Changing a nanobody against an NlpC/P60 domain

The target is an NlpC/P60 domain-containing protein from Pseudoclavibacter endophyticus. Its binding site brings together helix, strand and loop residues, and the binder is a 125-residue nanobody. All structures and binding effects here are inferred by computation, not observed in experiments.

Target sequence: MMGGGAGWACDEFTQAVYAQAGISLPRGVSAQAAGGTQTSNPQVGDLVVFSGHIGIYAGGNMMWDNPGYASSYVGWQNVYRSMDVIPGGYYFVTYR

Starting nanobody: QVQLVESGGGSVQAGGSLRLSCAASGNISSLKTMGWFRQGPGKEREGVASILRKFGMPYYTDSVKGRFTISQDNAKNTIYLQMNSLKPEDTAMYFCAGSEEILFAPYKEEDWDYWGRGTQVTVSS

Computed backbone of the complex, before any changes:
Amino acid sequence: MMGGGAGWACDEFTQAVYAQAGISLPRGVSAQAAGGTQTSNPQVGDLVVFSGHIGIYAGGNMMWDNPGYASSYVGWQNVYRSMDVIPGGYYFVTYR
Amino acid sequence: QVQLVESGGGSVQAGGSLRLSCAASGNISSLKTMGWFRQGPGKEREGVASILRKFGMPYYTDSVKGRFTISQDNAKNTIYLQMNSLKPEDTAMYFCAGSEEILFAPYKEEDWDYWGRGTQVTVSS
Repeated sequence: MMGGGAGWACDEFTQAVYAQAGISLPRGVSAQAAGGTQTSNPQVGDLVVFSGHIGIYAGGNMMWDNPGYASSYVGWQNVYRSMDVIPGGYYFVTYR
Repeated sequence: QVQLVESGGGSVQAGGSLRLSCAASGNISSLKTMGWFRQGPGKEREGVASILRKFGMPYYTDSVKGRFTISQDNAKNTIYLQMNSLKPEDTAMYFCAGSEEILFAPYKEEDWDYWGRGTQVTVSS
């Protein structure tokens, strides 16, 4: 279970994780997606991009993400959940 | 400079539970990822679970998803592996490992910098 800063957006979570890996991501879902290379063959740790949301691919059909400002999430909270919980499809972007 | 000490191994019947602990000491501020590997008789060492220390992001291999839970207590510099619904095929020497890099999954043992001596888990039918 992880705690963190209250009210962080999905892109702030990806930014914080990637910063620990030495990669500076910009704020914004679209900016983060545009800075990498789209791939149909993602590896664990690549970004998964939705309309208006972004997370980190965790293998299979799973991701790690911060659902953002949803009222049920207080403080910093990464969740391990299915990419299918977000409607509208997704694609992958790598910074490798 | 980082020492990892596992404990909590033992023998149980199939369906039982065990909780492993791994305490880290030394230059632990350098550790970004910790995890568990295991090696069964006559098998190669394989990854089981890992956790990114700062973010609490767990990863599990398919063979243990839903049965094992990795967790941490960073005040004690310790990670845990709660193993439920144990099967004879879970019998192995379990090793704690640590890395100074972000590793999202325990795919390759060569990516890990520090290793414990292991703790034996034996599951009888």

Numbering runs sequentially along each chain and follows no antibody scheme. The target's site comprises helical F13, A16, V17, Y18, Q20 and A21; strand residues G45, I56, A58, W64 and Y80; and loop residues V44, W76 and N78. Every change is to the nanobody and is made on the running best, initially the starting design.

1. In CDR2, F55 packs against target A16, V17, Q20 and W76 and has a backbone hydrogen bond to N78. P58 has a backbone hydrogen bond to target W64, against which Y59 rests. Might the F55L, P58G, Y59M variant be expected to bind more poorly? Yes, much more poorly, and no reliable pose emerges. Losing two aromatic rings while loosening the backbone may leave the loop without a firm seat.

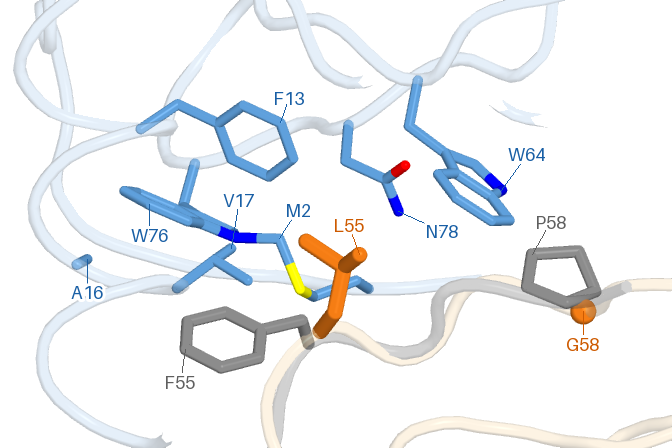
F55L and P58G overlaid on the earlier pose near target V17, W64 and W76, with old side chains gray, new ones orange and target residues blue. Each close-up shows one of several predicted models, with close polar atoms joined by dashes; only those that persist from model to model count as bonds in the text.

2. In CDR3, I102 lies against target Q20 and A21, F104 covers V17, V44, G45 and W64, and Y107 grazes V44. CDR2's G56 brushes target N78. Do G56A, I102L, F104V and Y107A disrupt the association? Yes, severely, by prediction, leaving the placement uncertain. Valine probably cannot span the surface that F104 covers, though any of the four changes could contribute.

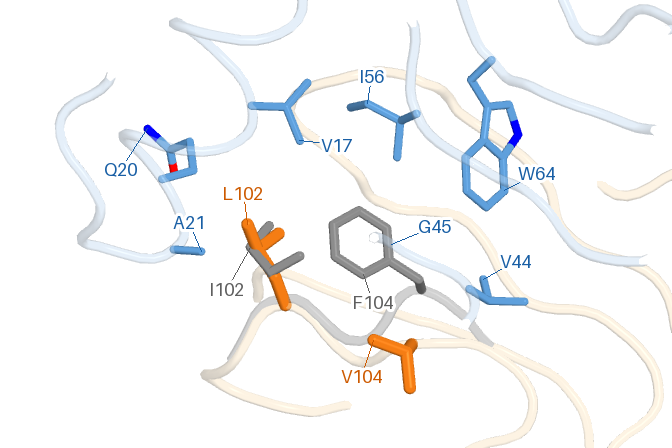
F104V and I102L on the earlier pose, near target V17, Q20, A21 and V44.

3. Alongside the CDR2 contacts from step 1, A105 in CDR3 lightly touches target V44. Will F55V, P58T, Y59V and A105G let the binder engage more strongly? No, far less strongly in the model, with no settled pose. Short, branched valines would be unlikely to reach target W76 and W64 as the rings do.

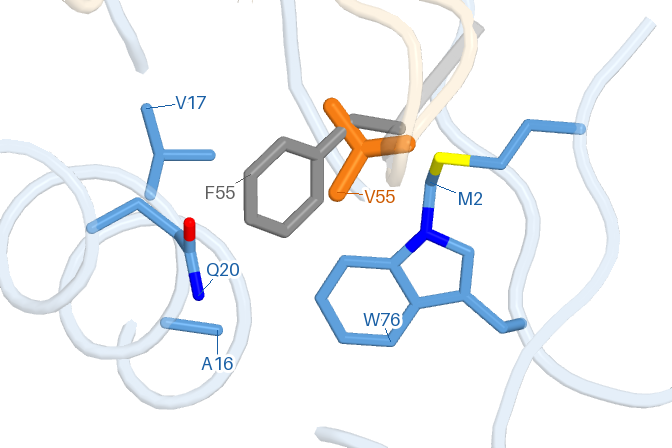
F55V on the earlier pose, near target A16, V17, Q20 and W76.

4. G56 skims target N78, while Y59 and F104 both lean on target W64. Do G56P, Y59S and F104L compromise binding? Yes, the predicted loss is large, and the complex is poorly defined. Leucine is hydrophobic but lacks a flat face, serine offers little packing surface, and proline may distort CDR2.

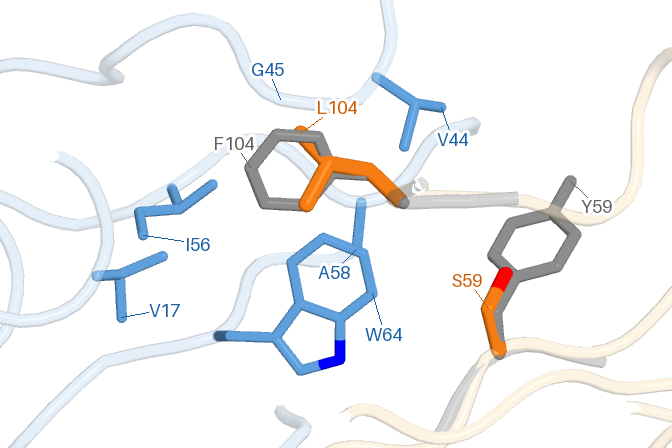
F104L and Y59S on the earlier pose, near target V17, V44 and W64.

5. Y59 meets target W64, F104 covers the patch around V17 and V44, and Y107 just reaches V44. Is the Y59F, F104I, Y107W variant worth pursuing? No, it is predicted to bind much worse, without a dependable pose. All three side chains suit nonpolar contact, so hydrophobicity alone seems insufficient without the matching shape.

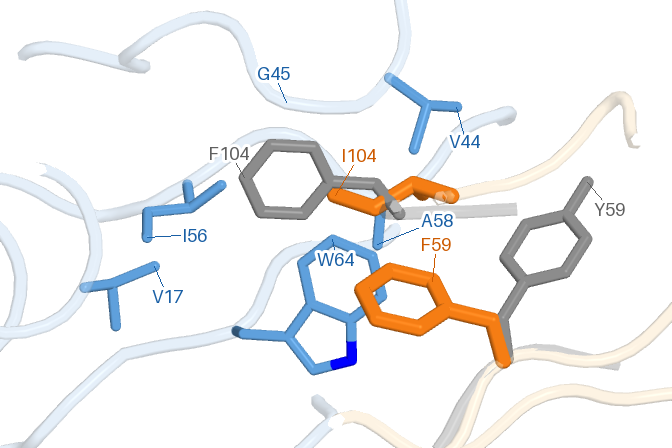
F104I and Y59F on the earlier pose, near target V17, V44 and W64.

6. K54 in CDR2 lies along target Q20, while F104 and Y107 share target V44. Suppose K54R, F104R and Y107F were present: would this be a poorer binder? Yes, a far poorer one by prediction, with no clear placement. Arginine at 104 would press a charge against a largely nonpolar patch, a plausible cost.

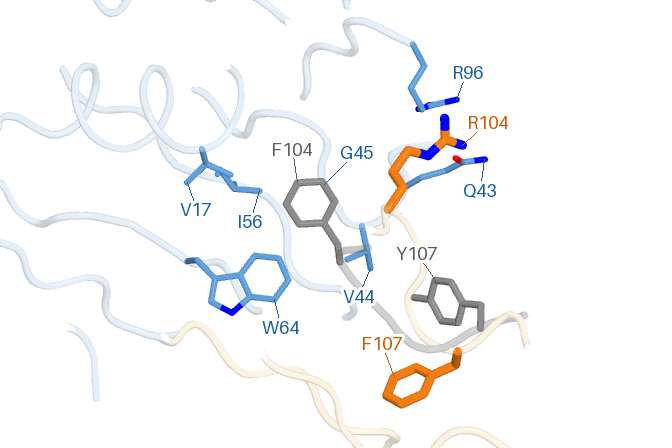
F104R and Y107F on the earlier pose, near target V17, V44 and W64.

7. G56 sits at the edge of target N78, and Y59 and F104 contact target W64. Might G56V, Y59I and F104Y be expected to weaken binding? Yes, greatly, and the pose is unreliable. Tyrosine keeps the ring at 104 but adds a hydroxyl that may lack a partner, while the two branched residues could strain CDR2.

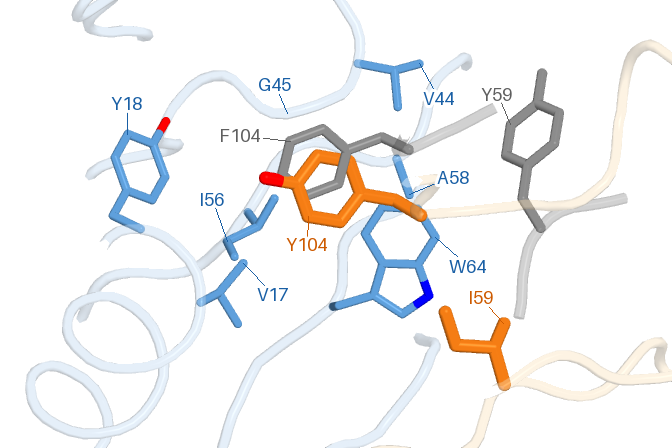
F104Y and Y59I near target V17, Y18, V44 and W64.

8. M57 in CDR2 reaches target F13, V17, W64 and N78. K54 meets target Q20, and F104 also contacts V17 and W64. Do K54P, M57I and F104Y disrupt the association? Yes, a major disruption is computed, with no convincing pose. Isoleucine may not fit where flexible methionine does, but the proline and tyrosine are also suspects.

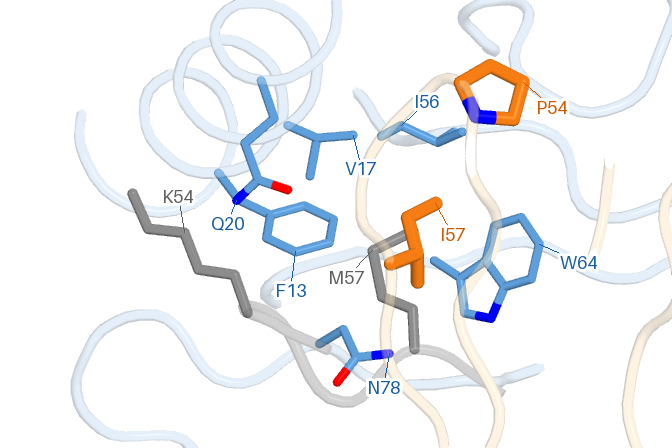
M57I and K54P near target F13, V17, Q20 and W64.

9. G56 grazes target N78, Y59 rests on W64, and I102 packs against Q20 and A21. Will G56S, Y59W and I102P strengthen engagement? No, it is predicted to be far weaker, and the binder's position is unresolved. Proline could bend CDR3 away from the helix, or tryptophan could crowd W64. Keeping F55 and F104 is evidently not enough.

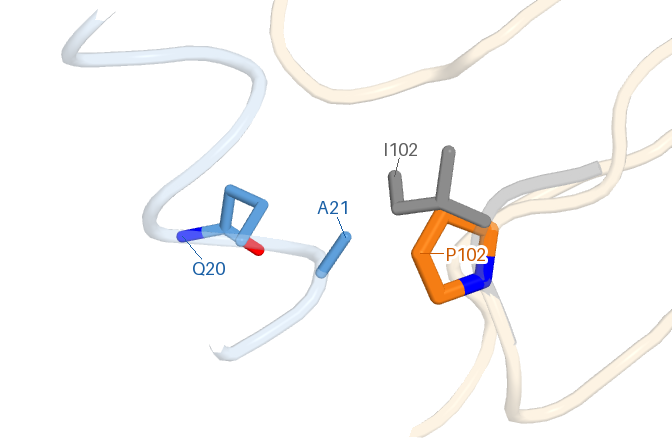
I102P on the earlier pose, near target Q20 and A21.

10. P58, Y59 and F104 all meet target W64, the first through a backbone hydrogen bond. Do P58T, Y59D and F104G compromise binding? Yes, heavily in the model, which finds no trustworthy pose. Glycine removes a whole side chain and aspartate puts a charge beside the tryptophan, probably undoing much of the packing.

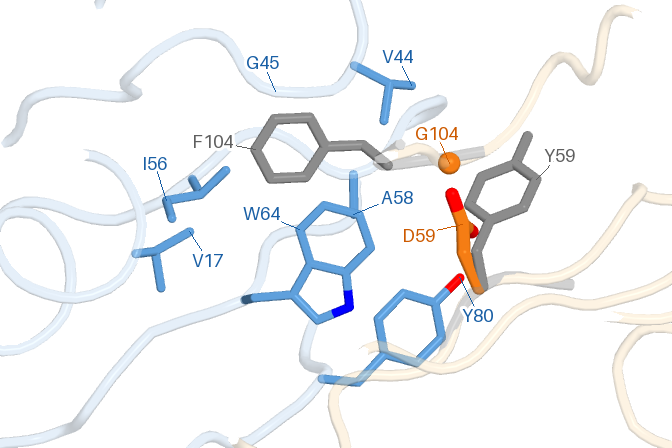
F104G and Y59D on the earlier pose, near target V17, V44 and W64.

11. K54 lies against target Q20, P58 bonds to W64 through the backbone, and Y107 brushes V44. Is the K54R, P58I, Y107T variant worth pursuing? Yes, it is predicted to bind better and becomes the running best. R54 still packs on Q20, I58 keeps the hydrogen bond, and T107 has no lasting contact. Leaving the main hydrophobic contacts in place probably makes these changes tolerable, but the contacts do not reveal the source of the gain.

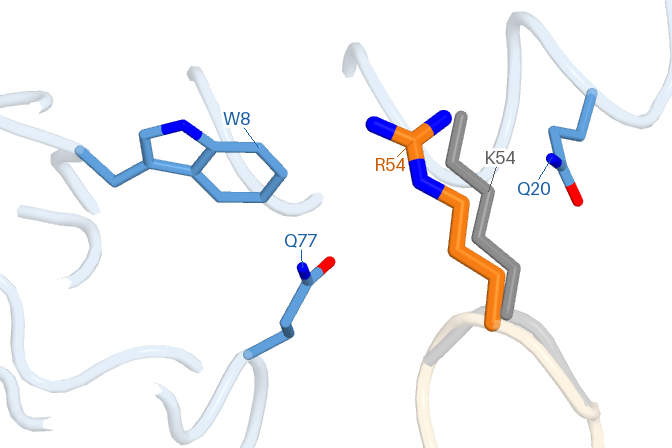
K54R near target W8, Q20 and Q77.

12. In CDR3, S99, E101 and E110 make no sustained contact with the target. Suppose S99A, E101K and E110S were present: would binding be poorer? No, better binding is predicted, and all three are carried forward. The new residues also stay clear of the target, and K32 in CDR1 loses its hydrogen bond to the backbone of target Q20. The contacts leave the gain unexplained, though loop shape or the more positive charge might matter.

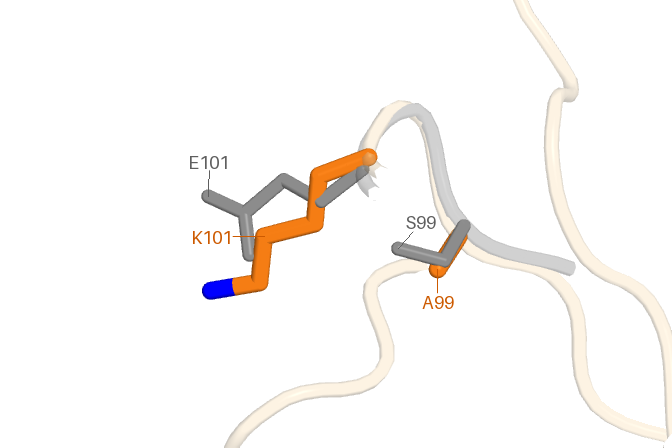
S99A and E101K, with no target residue close enough to be drawn.

13. In the running best, R54 now leans on target W76, F55 keeps its original contacts, and I58 only grazes W64. Might R54G, F55M and I58P be expected to bind more poorly? Yes, much more poorly. G54 scarcely reaches W76, and M55 retains V17, Q20 and W76 but loses A16 and the hydrogen bond to N78. P58 regains the backbone bond to W64 and A105 packs on target V44, yet these gains apparently cannot offset the thinner packing at 54 and 55.

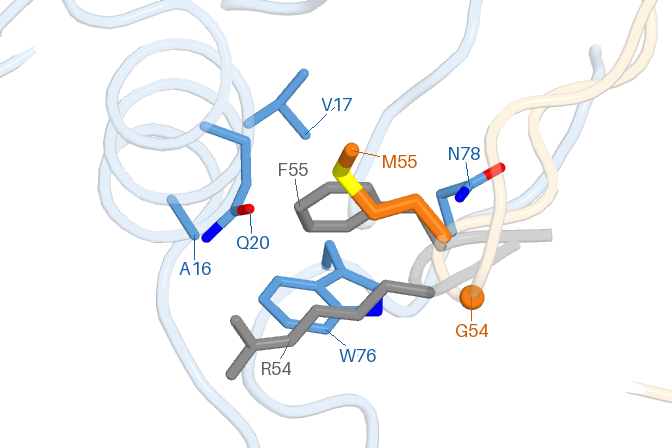
F55M and R54G near target A16, V17, Q20, W76 and N78.

14. F55 and I102 both press on target Q20, and F104 now covers V17, V44, G45 and I56. Do F55G, I102P and F104Y disrupt the association? Yes, drastically by prediction, and no credible pose remains. Both loops probably lose their hold on the helix, so this says little about tyrosine alone.

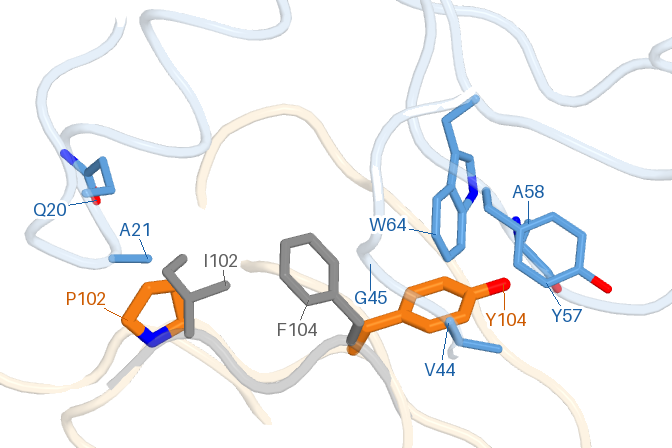
F104Y and I102P on the earlier pose, near target Q20, A21, V44 and W64.

15. K32 skims target Q20 and I58 skims W64, while F55 and F104 share V17. Will K32R, F55Y, I58S and F104W let the binder engage more strongly? No, far weaker binding is expected, with the placement in doubt. Both aromatic positions stay aromatic, which suggests that they may have little room for an extra hydroxyl or ring.

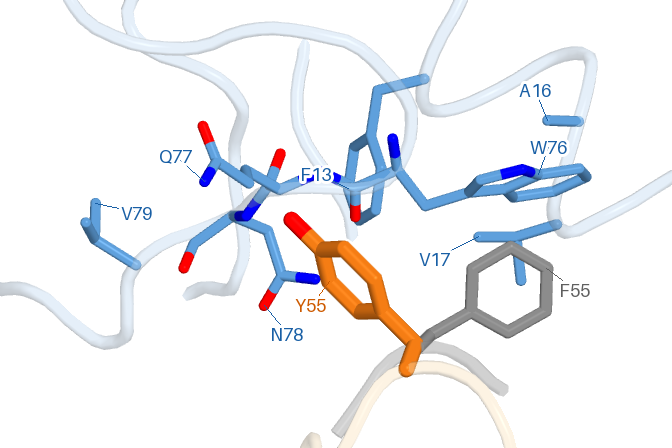
F55Y on the earlier pose, near target F13, A16, V17, W76 and N78.

16. K32 brushes target Q20, Y59 now packs on V44, and F104 spans V17, V44, G45 and I56. Do K32I, Y59F and F104W compromise binding? Yes, the computed loss is large. I32 still brushes Q20, and W104 keeps the old contacts and adds W64, but F59 leaves V44 and only grazes target A58. The larger ring may displace its neighbor, so an added contact need not mean a better fit.

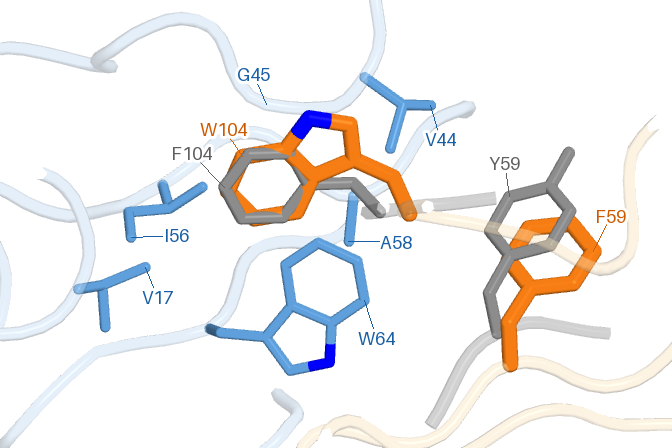
F104W and Y59F near target V17, V44, A58 and W64.

17. A105 lightly touches target V44, while R53 in CDR2 and L103 and K108 in CDR3 have no steady target contact. Is the R53T, L103V, A105S, K108T variant worth pursuing? Yes, it is predicted to bind better, and all four changes are kept. S105 packs on V44, and the other three remain off the interface. That closer contact may help, but its effect cannot be separated from the shortening of the other side chains.

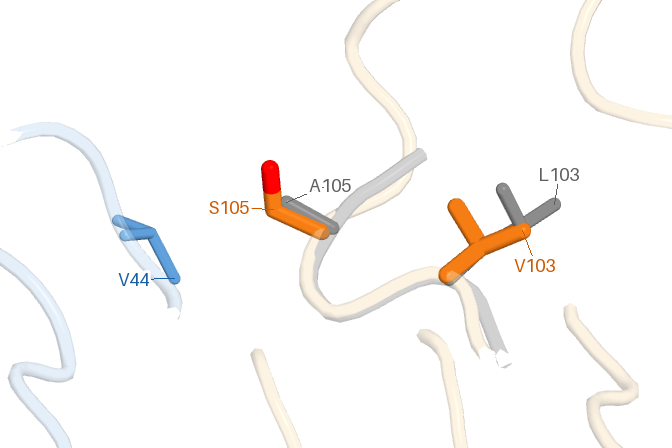
A105S and L103V near target V44.

The best design overall combines steps 11, 12 and 17: R53T, K54R, P58I, S99A, E101K, L103V, A105S, Y107T, K108T and E110S. It is predicted to bind far better than the start, with moderate confidence in its interface.

Final nanobody: QVQLVESGGGSVQAGGSLRLSCAASGNISSLKTMGWFRQGPGKEREGVASILTRFGMIYYTDSVKGRFTISQDNAKNTIYLQMNSLKPEDTAMYFCAGAEKIVFSPTTESDWDYWGRGTQVTVSS

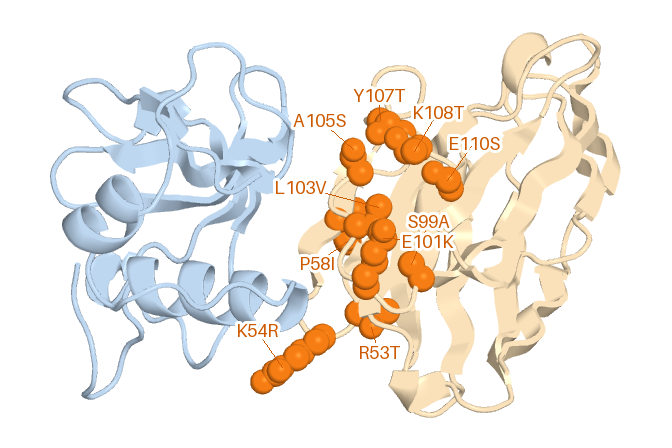
The final complex, with the target pale blue, the binder pale orange and side chains that differ from the start as orange spheres.

The predictions favor a mostly hydrophobic core around target V17. On the binder, this means phenylalanine at 55 against A16, V17, Q20 and W76; flexible methionine at 57 against F13, V17, I56 and W64; and phenylalanine at 104 over V17, V44, G45 and I56. Isoleucine at 102 covers target Q20 and A21, and tyrosine at 59 meets V44 and W64. Backbone hydrogen bonds link binder position 55 to target N78 and position 58 to W64. At the rim, the favored design has a long arginine at 54 against W76 and a small serine at 105 against V44.

The predictions argue against shrinking, enlarging or charging the core side chains, and against replacing G56. Every variant altering F55, G56, M57, Y59, I102 or F104 fares far worse, although none is changed alone and M57 is tested only once. The modelled gains come from leaving that core intact and changing the residues around it.